# Minibinder mutations against a Streptobacillus YolD-like protein

The target is a YolD-like protein from Streptobacillus.

Target sequence: MDRAKQFMPYSPLKGFYELIHEKEIIPQERMELSEEKYDELNCKINNIKKGDVLKIKWYKEKGYIETLGKVSNIDLETGFIVIIKEKINIEDIVEIEV

Starting binder: NMTKEEKEELLEIVKEAGYKEILSDDKIDEYKAQGKDELYRKAEELADRYAEAMILILMGKDVDEAKRLLKNFIEGFEEFKKELQ

Modelled complex:
């Protein structure tokens, strides 16, 4: 059950619950990776080639999503990967499964 | 649905097959640029079979179908490698 339904003490908190009700506009916080996880990730990124099928967890706009598909383009100098039609900045990636 | 152990086993089999060194999109494009149309066509078909198997493996679905697709890919890939000699 949504917690917002339980906390409607209506005068003092009204604006807060309206903001919570629109919570799709509240960004999810970015993760901080351990040094070990970061090194693992960099190793995987440096081995990506066009044609690889990957599952990538990355920050898009307001939170993390997973994108699964074939790599159609990669530019490590500029720092992005394209999967299908999704352009993913490498700095937004927190996990790769291959 | 696959267990974590089944997924990892299948991913290792894909890595050991050596797909990236022979069937990367860059290598497939080279076959076309060299006028090797039959190798290009076969390589593209194999890349499609690879992608189908990998999608099921990475989704963690249908371990038996993933195994069948992967077996089909490996058999075709081994025949393709013989043609490159």
């Amino acid at each position: 059950m949504d917690r917002a339904k339980q906390f409607m003490p209506y005068s003092p908190l009204k604006g807060f619950y309206e903001l919570i009700h629109e919570k799709e506009i509240i960004p999810q916080e970015r993760m901080e990776l351990s040094e070990e996880k970061y090194d693992e990730l960099n190793c995987k990124i440096n081995n990506i080639k066009k044609g690889d099928v990957l599952k990538i967890k990355w920050y898009k706009e307001k939170g993390y999503i997973e994108t699964l598909g074939k790599v159609s383009n990669i530019d490590l100098e500029t720092g992005f990967i394209v999967i299908i039609k999704e352009k993913i900045n490498i700095e937004d990636i927190v996990e790769i499964e291959v | 649905n696959m267990t974590k152990e089944e997924k990892e086993e299948l991913l290792e089999i894909v890595k050991e097959a050596g797909y990236k060194e022979i069937l990367s999109d860059d290598k497939i494009d080279e076959y076309k640029a060299q006028g090797k149309d039959e190798l290009y066509r076969k390589a593209e078909e194999l890349a499609d079979r690879y992608a189908e198997a990998m999608i099921l493996i990475l989704m963690g679905k249908d371990v038996d179908e993933a195994k069948r697709l992967l077996k089909n890919f490996i058999e075709g890939f081994e025949e393709f490698k013989k043609e490159l000699q």

None of these binders has been made or assayed, so all structures and outcomes are predictions.

1. The first candidate combines Y19L, K27E and L58E. Binder Tyr19 and Lys27 have no regular target contact, while Leu58, in helix 3, lies against target Val53, Leu54, Leu68 and Glu97 and makes a backbone hydrogen bond to Lys55. The candidate ranks lower than the start and has no reliable bound pose. Placing a carboxylate among hydrophobic residues and beside target Glu97 is a plausible cause, though the mutations are not separated.

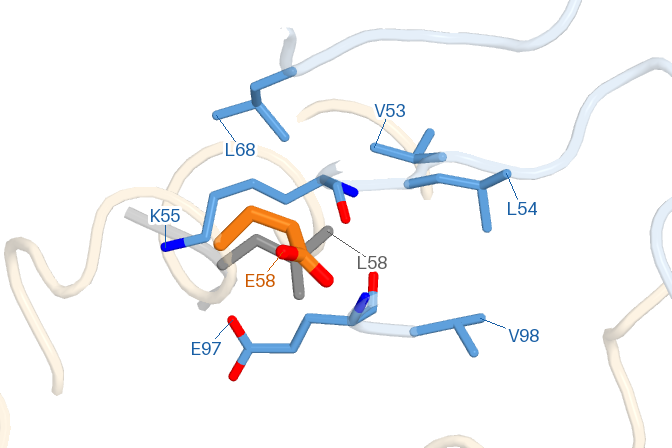
L58E overlaid on the earlier pose, with the old side chain gray, the new one orange, and target residues including Val53, Leu68 and Glu97 blue. Throughout, dashed lines are the polar contacts of just the one model drawn; the text goes by what most predictions agree on, which may be fewer bonds.

2. K15Y, Y19W, K20M and L58F change two binder positions without steady contacts, along with Leu58 and the loop residue Lys20, which forms a salt bridge with target Asp52. The set comes out behind the start in the prediction, and its placement is uncertain. Losing the charge pair or enlarging residue 58 could each contribute.

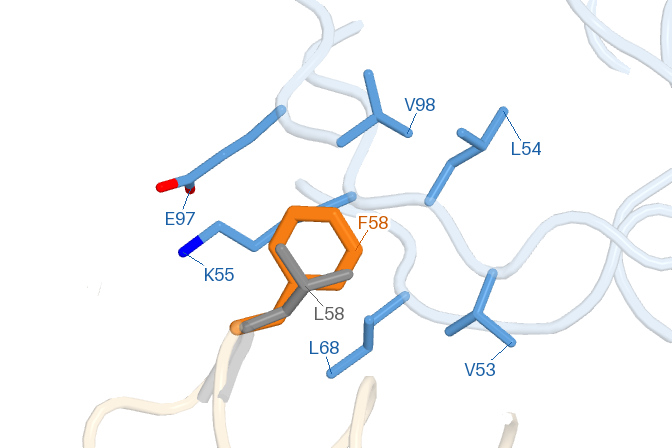
L58F overlaid on the earlier pose, near target Val53, Leu54 and Leu68.

3. L58R changes only the leucine that rests on target Val53, Leu54 and Leu68. It is expected to hurt, so the start remains the running best. No dependable pose emerges, probably because a long, charged side chain suits this largely nonpolar patch poorly.

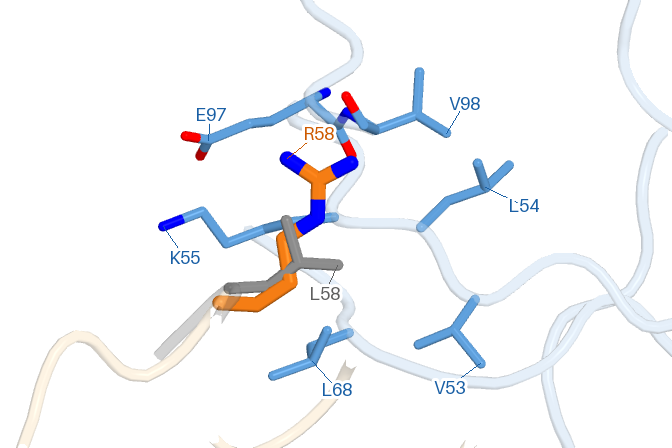
L58R overlaid on the earlier pose, near target Val53, Leu68 and Glu97.

4. K20R replaces the loop lysine paired with target Asp52. The candidate ranks higher and becomes the running best. Arg20 keeps the salt bridge and adds a hydrogen bond to the backbone of target Asn47. Its broad guanidinium group may serve both partners more readily than lysine's single amine.

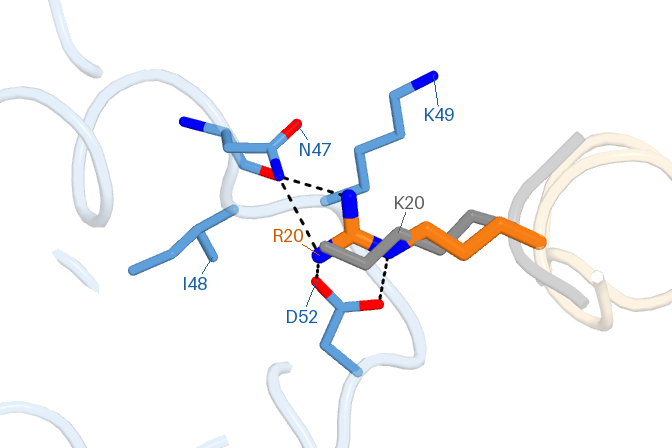
K20R beside target Asn47, Lys49 and Asp52.

5. K7N, L11F and I55M come next. In helix 1, binder Lys7 pairs with target Glu97 while sitting near target Lys55, and binder Leu11 rests on target Val98. In helix 3, Ile55 grazes target Val53 and Leu68. The candidate ranks far lower than the running best and cannot be placed reliably. The removal of Lys7's charge may matter, as may the bulk added at position 11.

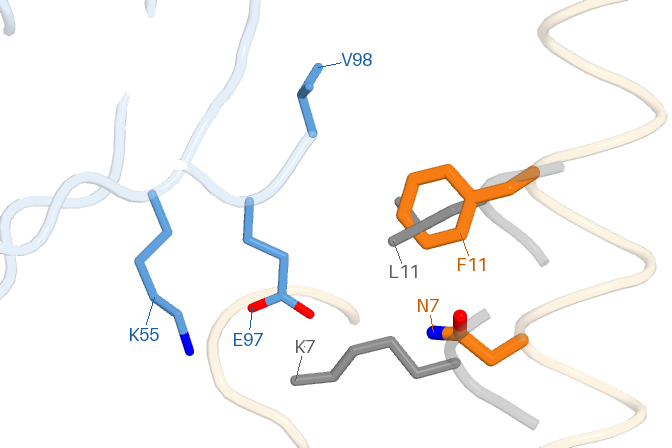
L11F and K7N overlaid on the earlier pose, with target Lys55, Glu97 and Val98.

6. L11I, Y50F, I55V and M59Q alter the leucine on target Val98, the helix 3 tyrosine on target Val53, and two residues that brush target Leu68. Together they are expected to hurt considerably. With no trustworthy pose, the contacts cannot show which of these mostly conservative changes is responsible.

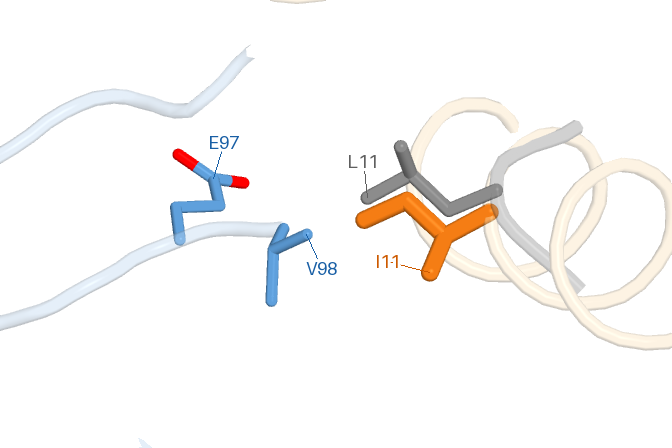
L11I overlaid on the earlier pose, with target Glu97 and Val98.

7. L11F, R20Q, D25Q and M54F affect several contacts. Binder Leu11 meets target Val98, Arg20 holds target Asn47 and Asp52, and Met54 covers target Val53. In helix 2, Asp25 leans on target Lys50 and pairs with Lys70. This candidate falls far behind in the prediction, without a settled pose. Neutralizing two salt-bridging residues is a likely cost, although the new aromatic rings could also interfere.

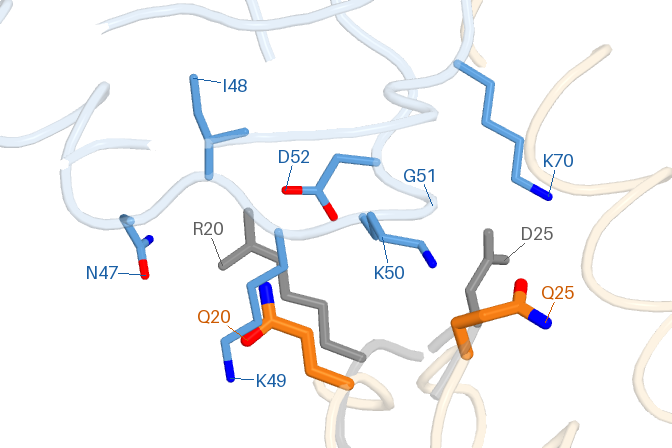
R20Q and D25Q overlaid on the earlier pose, with target Asn47, Lys50, Asp52 and Lys70.

8. L58V shortens the side chain that spans target Val53, Leu54, Leu68 and Glu97. It ranks far lower, and the binding mode is unresolved. Hydrophobicity alone seems insufficient: valine has less reach, and its branching next to the backbone is less favorable in a helix.

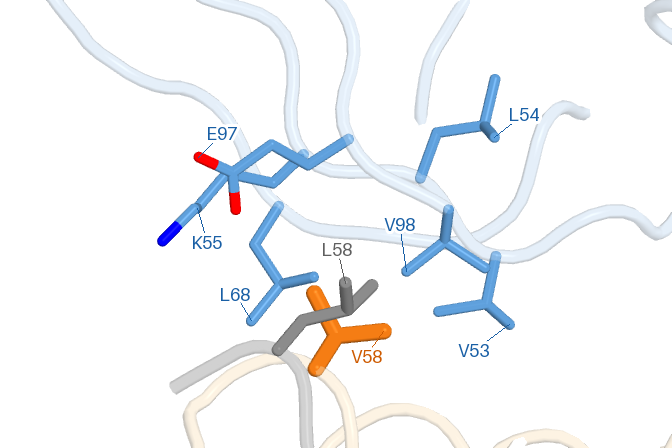
L58V among target Val53, Leu54, Leu68 and Glu97.

9. R20T puts a short, neutral residue in place of the arginine that engages target Asn47 and Asp52. The prediction puts it far behind the running best, with no convincing pose. Threonine cannot form the salt bridge, which suggests that this loop position needs length and positive charge.

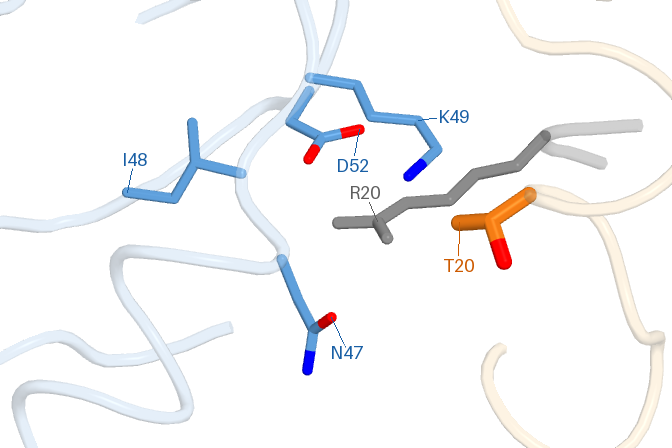
R20T beside target Asn47 and Asp52.

10. L11K, A47S and M59A replace the leucine on target Val98, a helix 3 alanine without a steady partner, and the methionine at the edge of target Leu68. The candidate comes out ahead in the prediction, and all three are carried forward. Binder Lys11 forms a salt bridge with target Glu97 and a hydrogen bond to the Val98 backbone. Binder Ser47 hydrogen-bonds to target Lys70, and Ala59 still grazes target Leu68. The new polar contacts may outweigh any repulsion from binder Glu8, now close to target Glu97, but no single mutation can be credited.

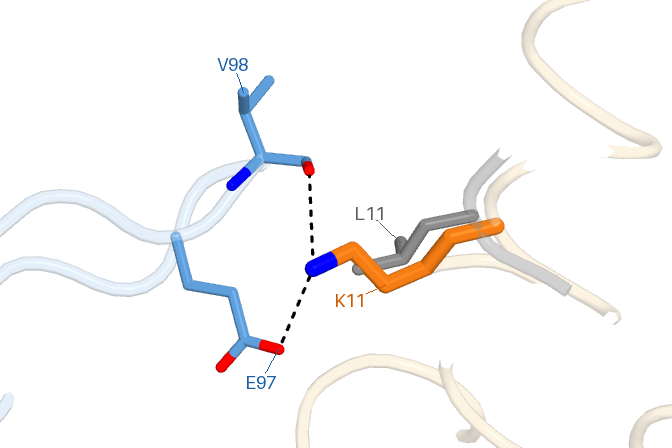
L11K beside target Glu97 and Val98.

11. A17T changes a helix 1 residue with no persistent target contact. It is expected to help and joins the running best. Thr17 has no steady partner either, but binder Tyr50 gains a hydrogen bond to the backbone of target Val53, and binder Ile55 settles onto target Leu68. The effect may be indirect, through a small shift in how the helices sit.

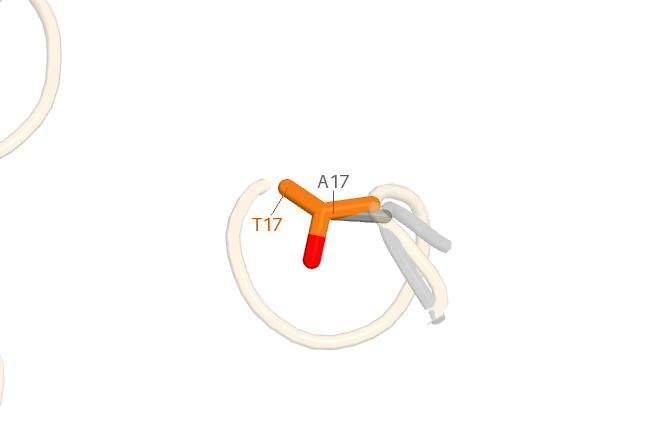
A17T, with no target residue near enough to draw.

12. E16K reverses the charge of the neighboring helix 1 residue, which also lacks a regular target partner. The ranking is about unchanged, and the mutation is not kept. Lys16 gains no contact, so its charge probably matters little to the target.

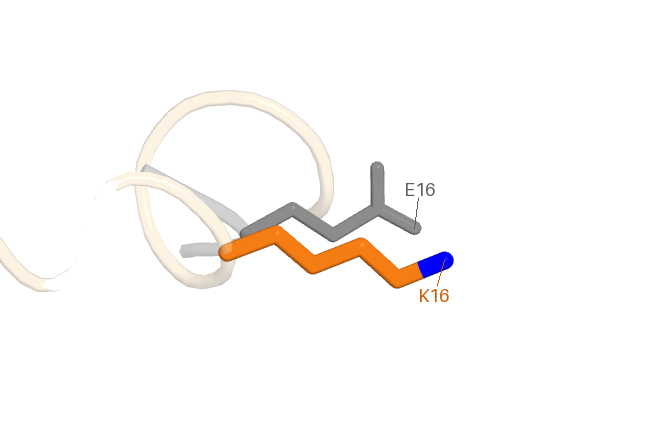
E16K, with no target residue close enough to show.

13. Y50F removes the hydroxyl from binder Tyr50, which lies on target Val53 and hydrogen-bonds to its backbone. The candidate comes out about level, so the running best retains tyrosine. Phe50 keeps the packing without the bond, and binder Leu58 now also reaches target Val98. The hydrogen bond appears dispensable.

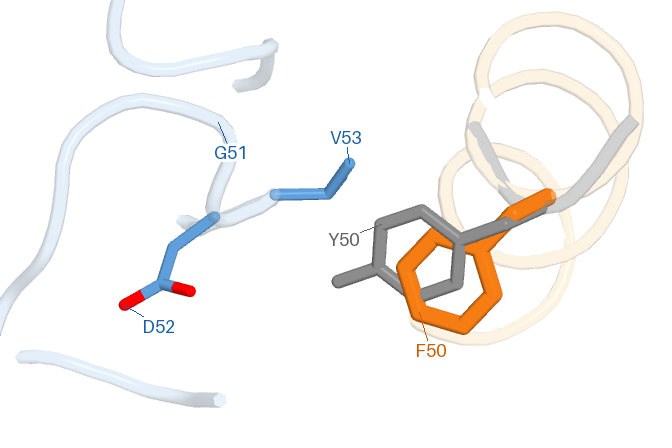
Y50F beside target Gly51, Asp52 and Val53.

14. L56A in helix 3 comes with D64E, K67R and E83L in helix 4, all at positions without lasting target contacts. The candidate ranks higher and becomes the running best. The new residues make no steady contacts either, and binder Tyr50 loses both its bond and its packing with target Val53. The contacts do not explain this gain.

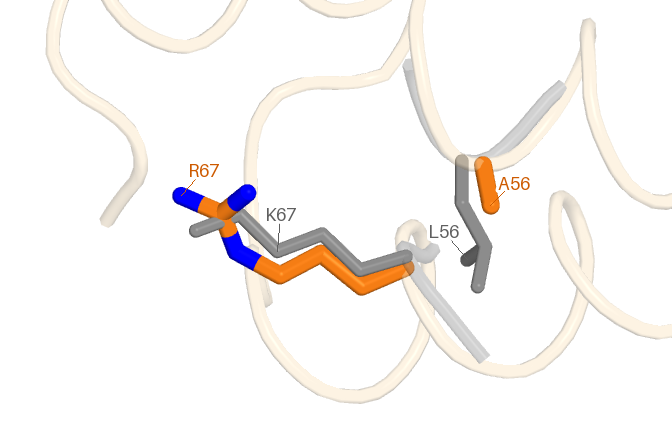
L56A and K67R, with no target residue within drawing range.

15. A59I enlarges the helix 3 alanine that skims target Leu68. The mutation is expected to hurt. Ile59 does pack against Leu68, and binder Tyr50 returns to target Val53. However, binder Ile55 loses its packing on Leu68, and binder Leu58 loses its backbone bond to target Lys55. The branched side chain may wedge this end of the helix away from the target strand.

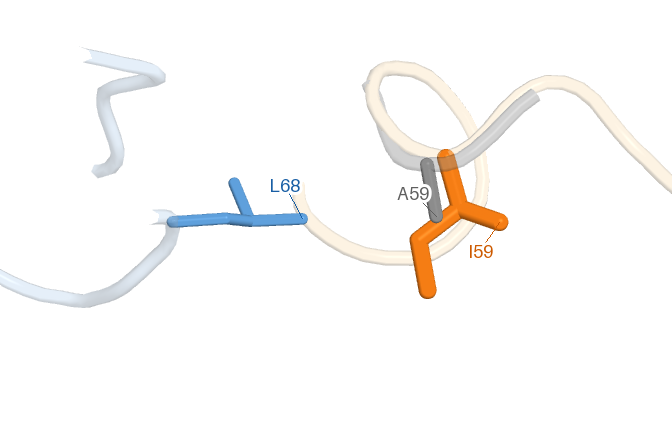
A59I beside target Leu68.

16. E5K, K11L, R20K and I55V are applied together. Binder Glu5 has no steady partner, Lys11 engages target Glu97 and Val98, Arg20 meets target Asn47, Lys49 and Asp52, and Ile55 rests on target Leu68. The candidate ranks lower. Leu11 trades polar bonds for packing on target Val98, Lys20 keeps target Asn47 and Asp52, and Val55 makes only glancing contact. Binder Ser47 also loses target Lys70. New hydrogen bonds from binder Lys15, Tyr19 and Tyr50 apparently fail to compensate, though the cost cannot be assigned to one mutation.

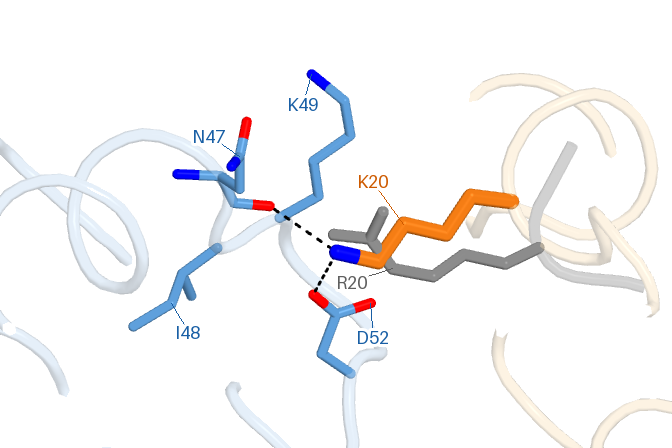
R20K beside target Asn47, Lys49 and Asp52.

17. L58F, now alone, replaces the leucine seated on target Val53, Leu54, Leu68 and Glu97. It finishes far behind in the prediction. Phe58 touches all four and target Val98 as well, but the backbone hydrogen bond to target Lys55 is gone. The ring probably holds the binder's backbone too far from the strand.

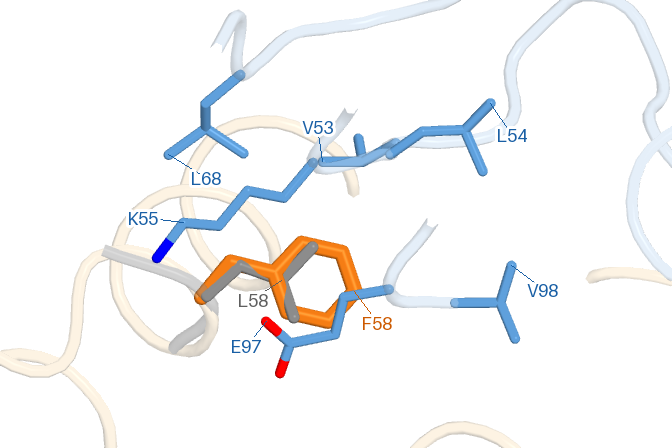
L58F among target Val53, Lys55, Leu68 and Val98.

18. K11N substitutes a shorter, neutral side chain for the lysine bonded to target Glu97 and Val98. The candidate ranks lower than the running best. Asn11 preserves the hydrogen bond to the Val98 backbone but not the salt bridge. Binder Leu58 gains contact with target Val98 and binder Glu8 no longer sits near Glu97, so the missing charge pair is the likeliest cost.

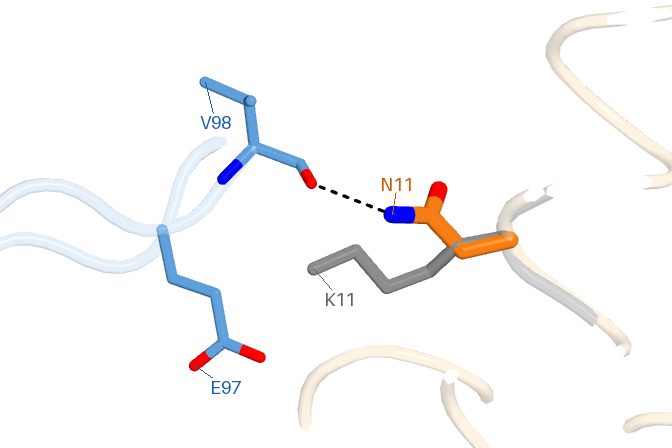
K11N beside target Glu97 and Val98.

19. K11L, R20K, S47A and A59M restore four starting residues. Those they replace contact, respectively, target Glu97 and Val98, the region around Asp52, Lys70 and, lightly, Leu68. The combination is expected to hurt. Leu11 packs against target Val98, Lys20 still bonds to target Asn47 and Asp52, and Met59 remains marginal. Binder Lys15, Tyr19 and Tyr50 again gain hydrogen bonds. These may be outweighed by the loss of the Lys11 salt bridge and the Ser47 hydrogen bond.

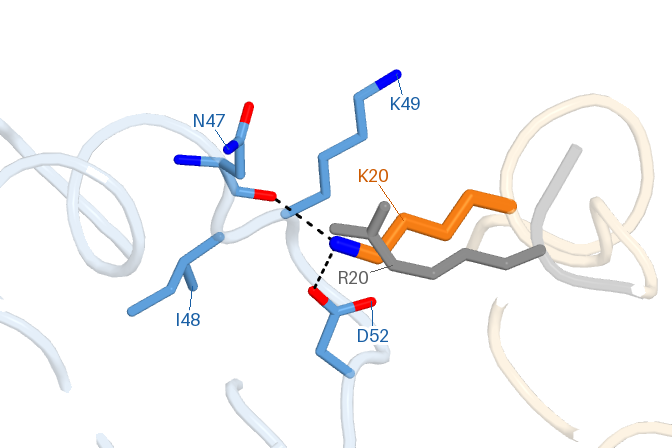
R20K with target Asn47, Ile48, Lys49 and Asp52.

The best design overall is candidate 14, which ranks far higher than the start and has a confidently predicted interface. It carries L11K, A17T, K20R, A47S, L56A, M59A, D64E, K67R and E83L.

Final binder: NMTKEEKEELKEIVKETGYREILSDDKIDEYKAQGKDELYRKAEELSDRYAEAMIAILAGKDVEEARRLLKNFIEGFEEFKKLLQ

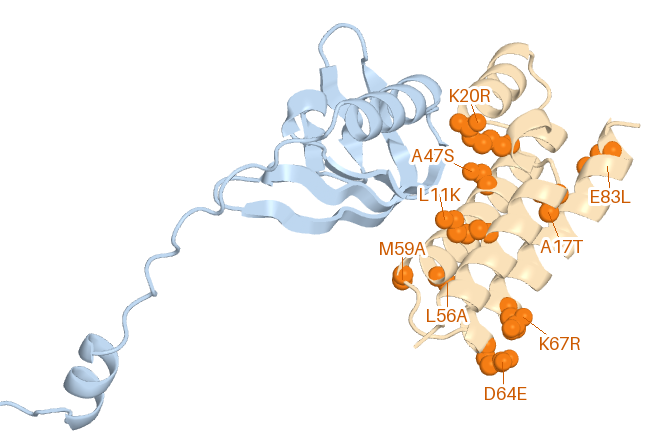
The final complex, with the target pale blue, the binder pale orange, and side chains that differ from the start as orange spheres.

The predictions favor a closely fitted hydrophobic center on helix 3. Binder Leu58 covers target Val53, Leu54 and Leu68 while making a backbone bond to Lys55, and binder Met54 and Ile55 extend the packing. Valine, phenylalanine and arginine each rank below leucine at position 58, and alanine is preferred to isoleucine at 59. Extra bulk that costs the backbone bond is disfavored even when it adds contacts, while the hydroxyl of binder Tyr50 seems optional.

Around that center, the predictions favor long, positive side chains facing the target's acids: Arg20 for target Asp52, and Lys11, alongside Lys7, for target Glu97. Short, neutral replacements at 11 or 20 are expected to weaken binding. Binder Ser47 meets target Lys70 and binder Asp25 meets target Lys50, although neither they nor Lys7 are tested alone. Thr17 and the mutations of candidate 14, as a group, are also favored despite making no steady contact with the target.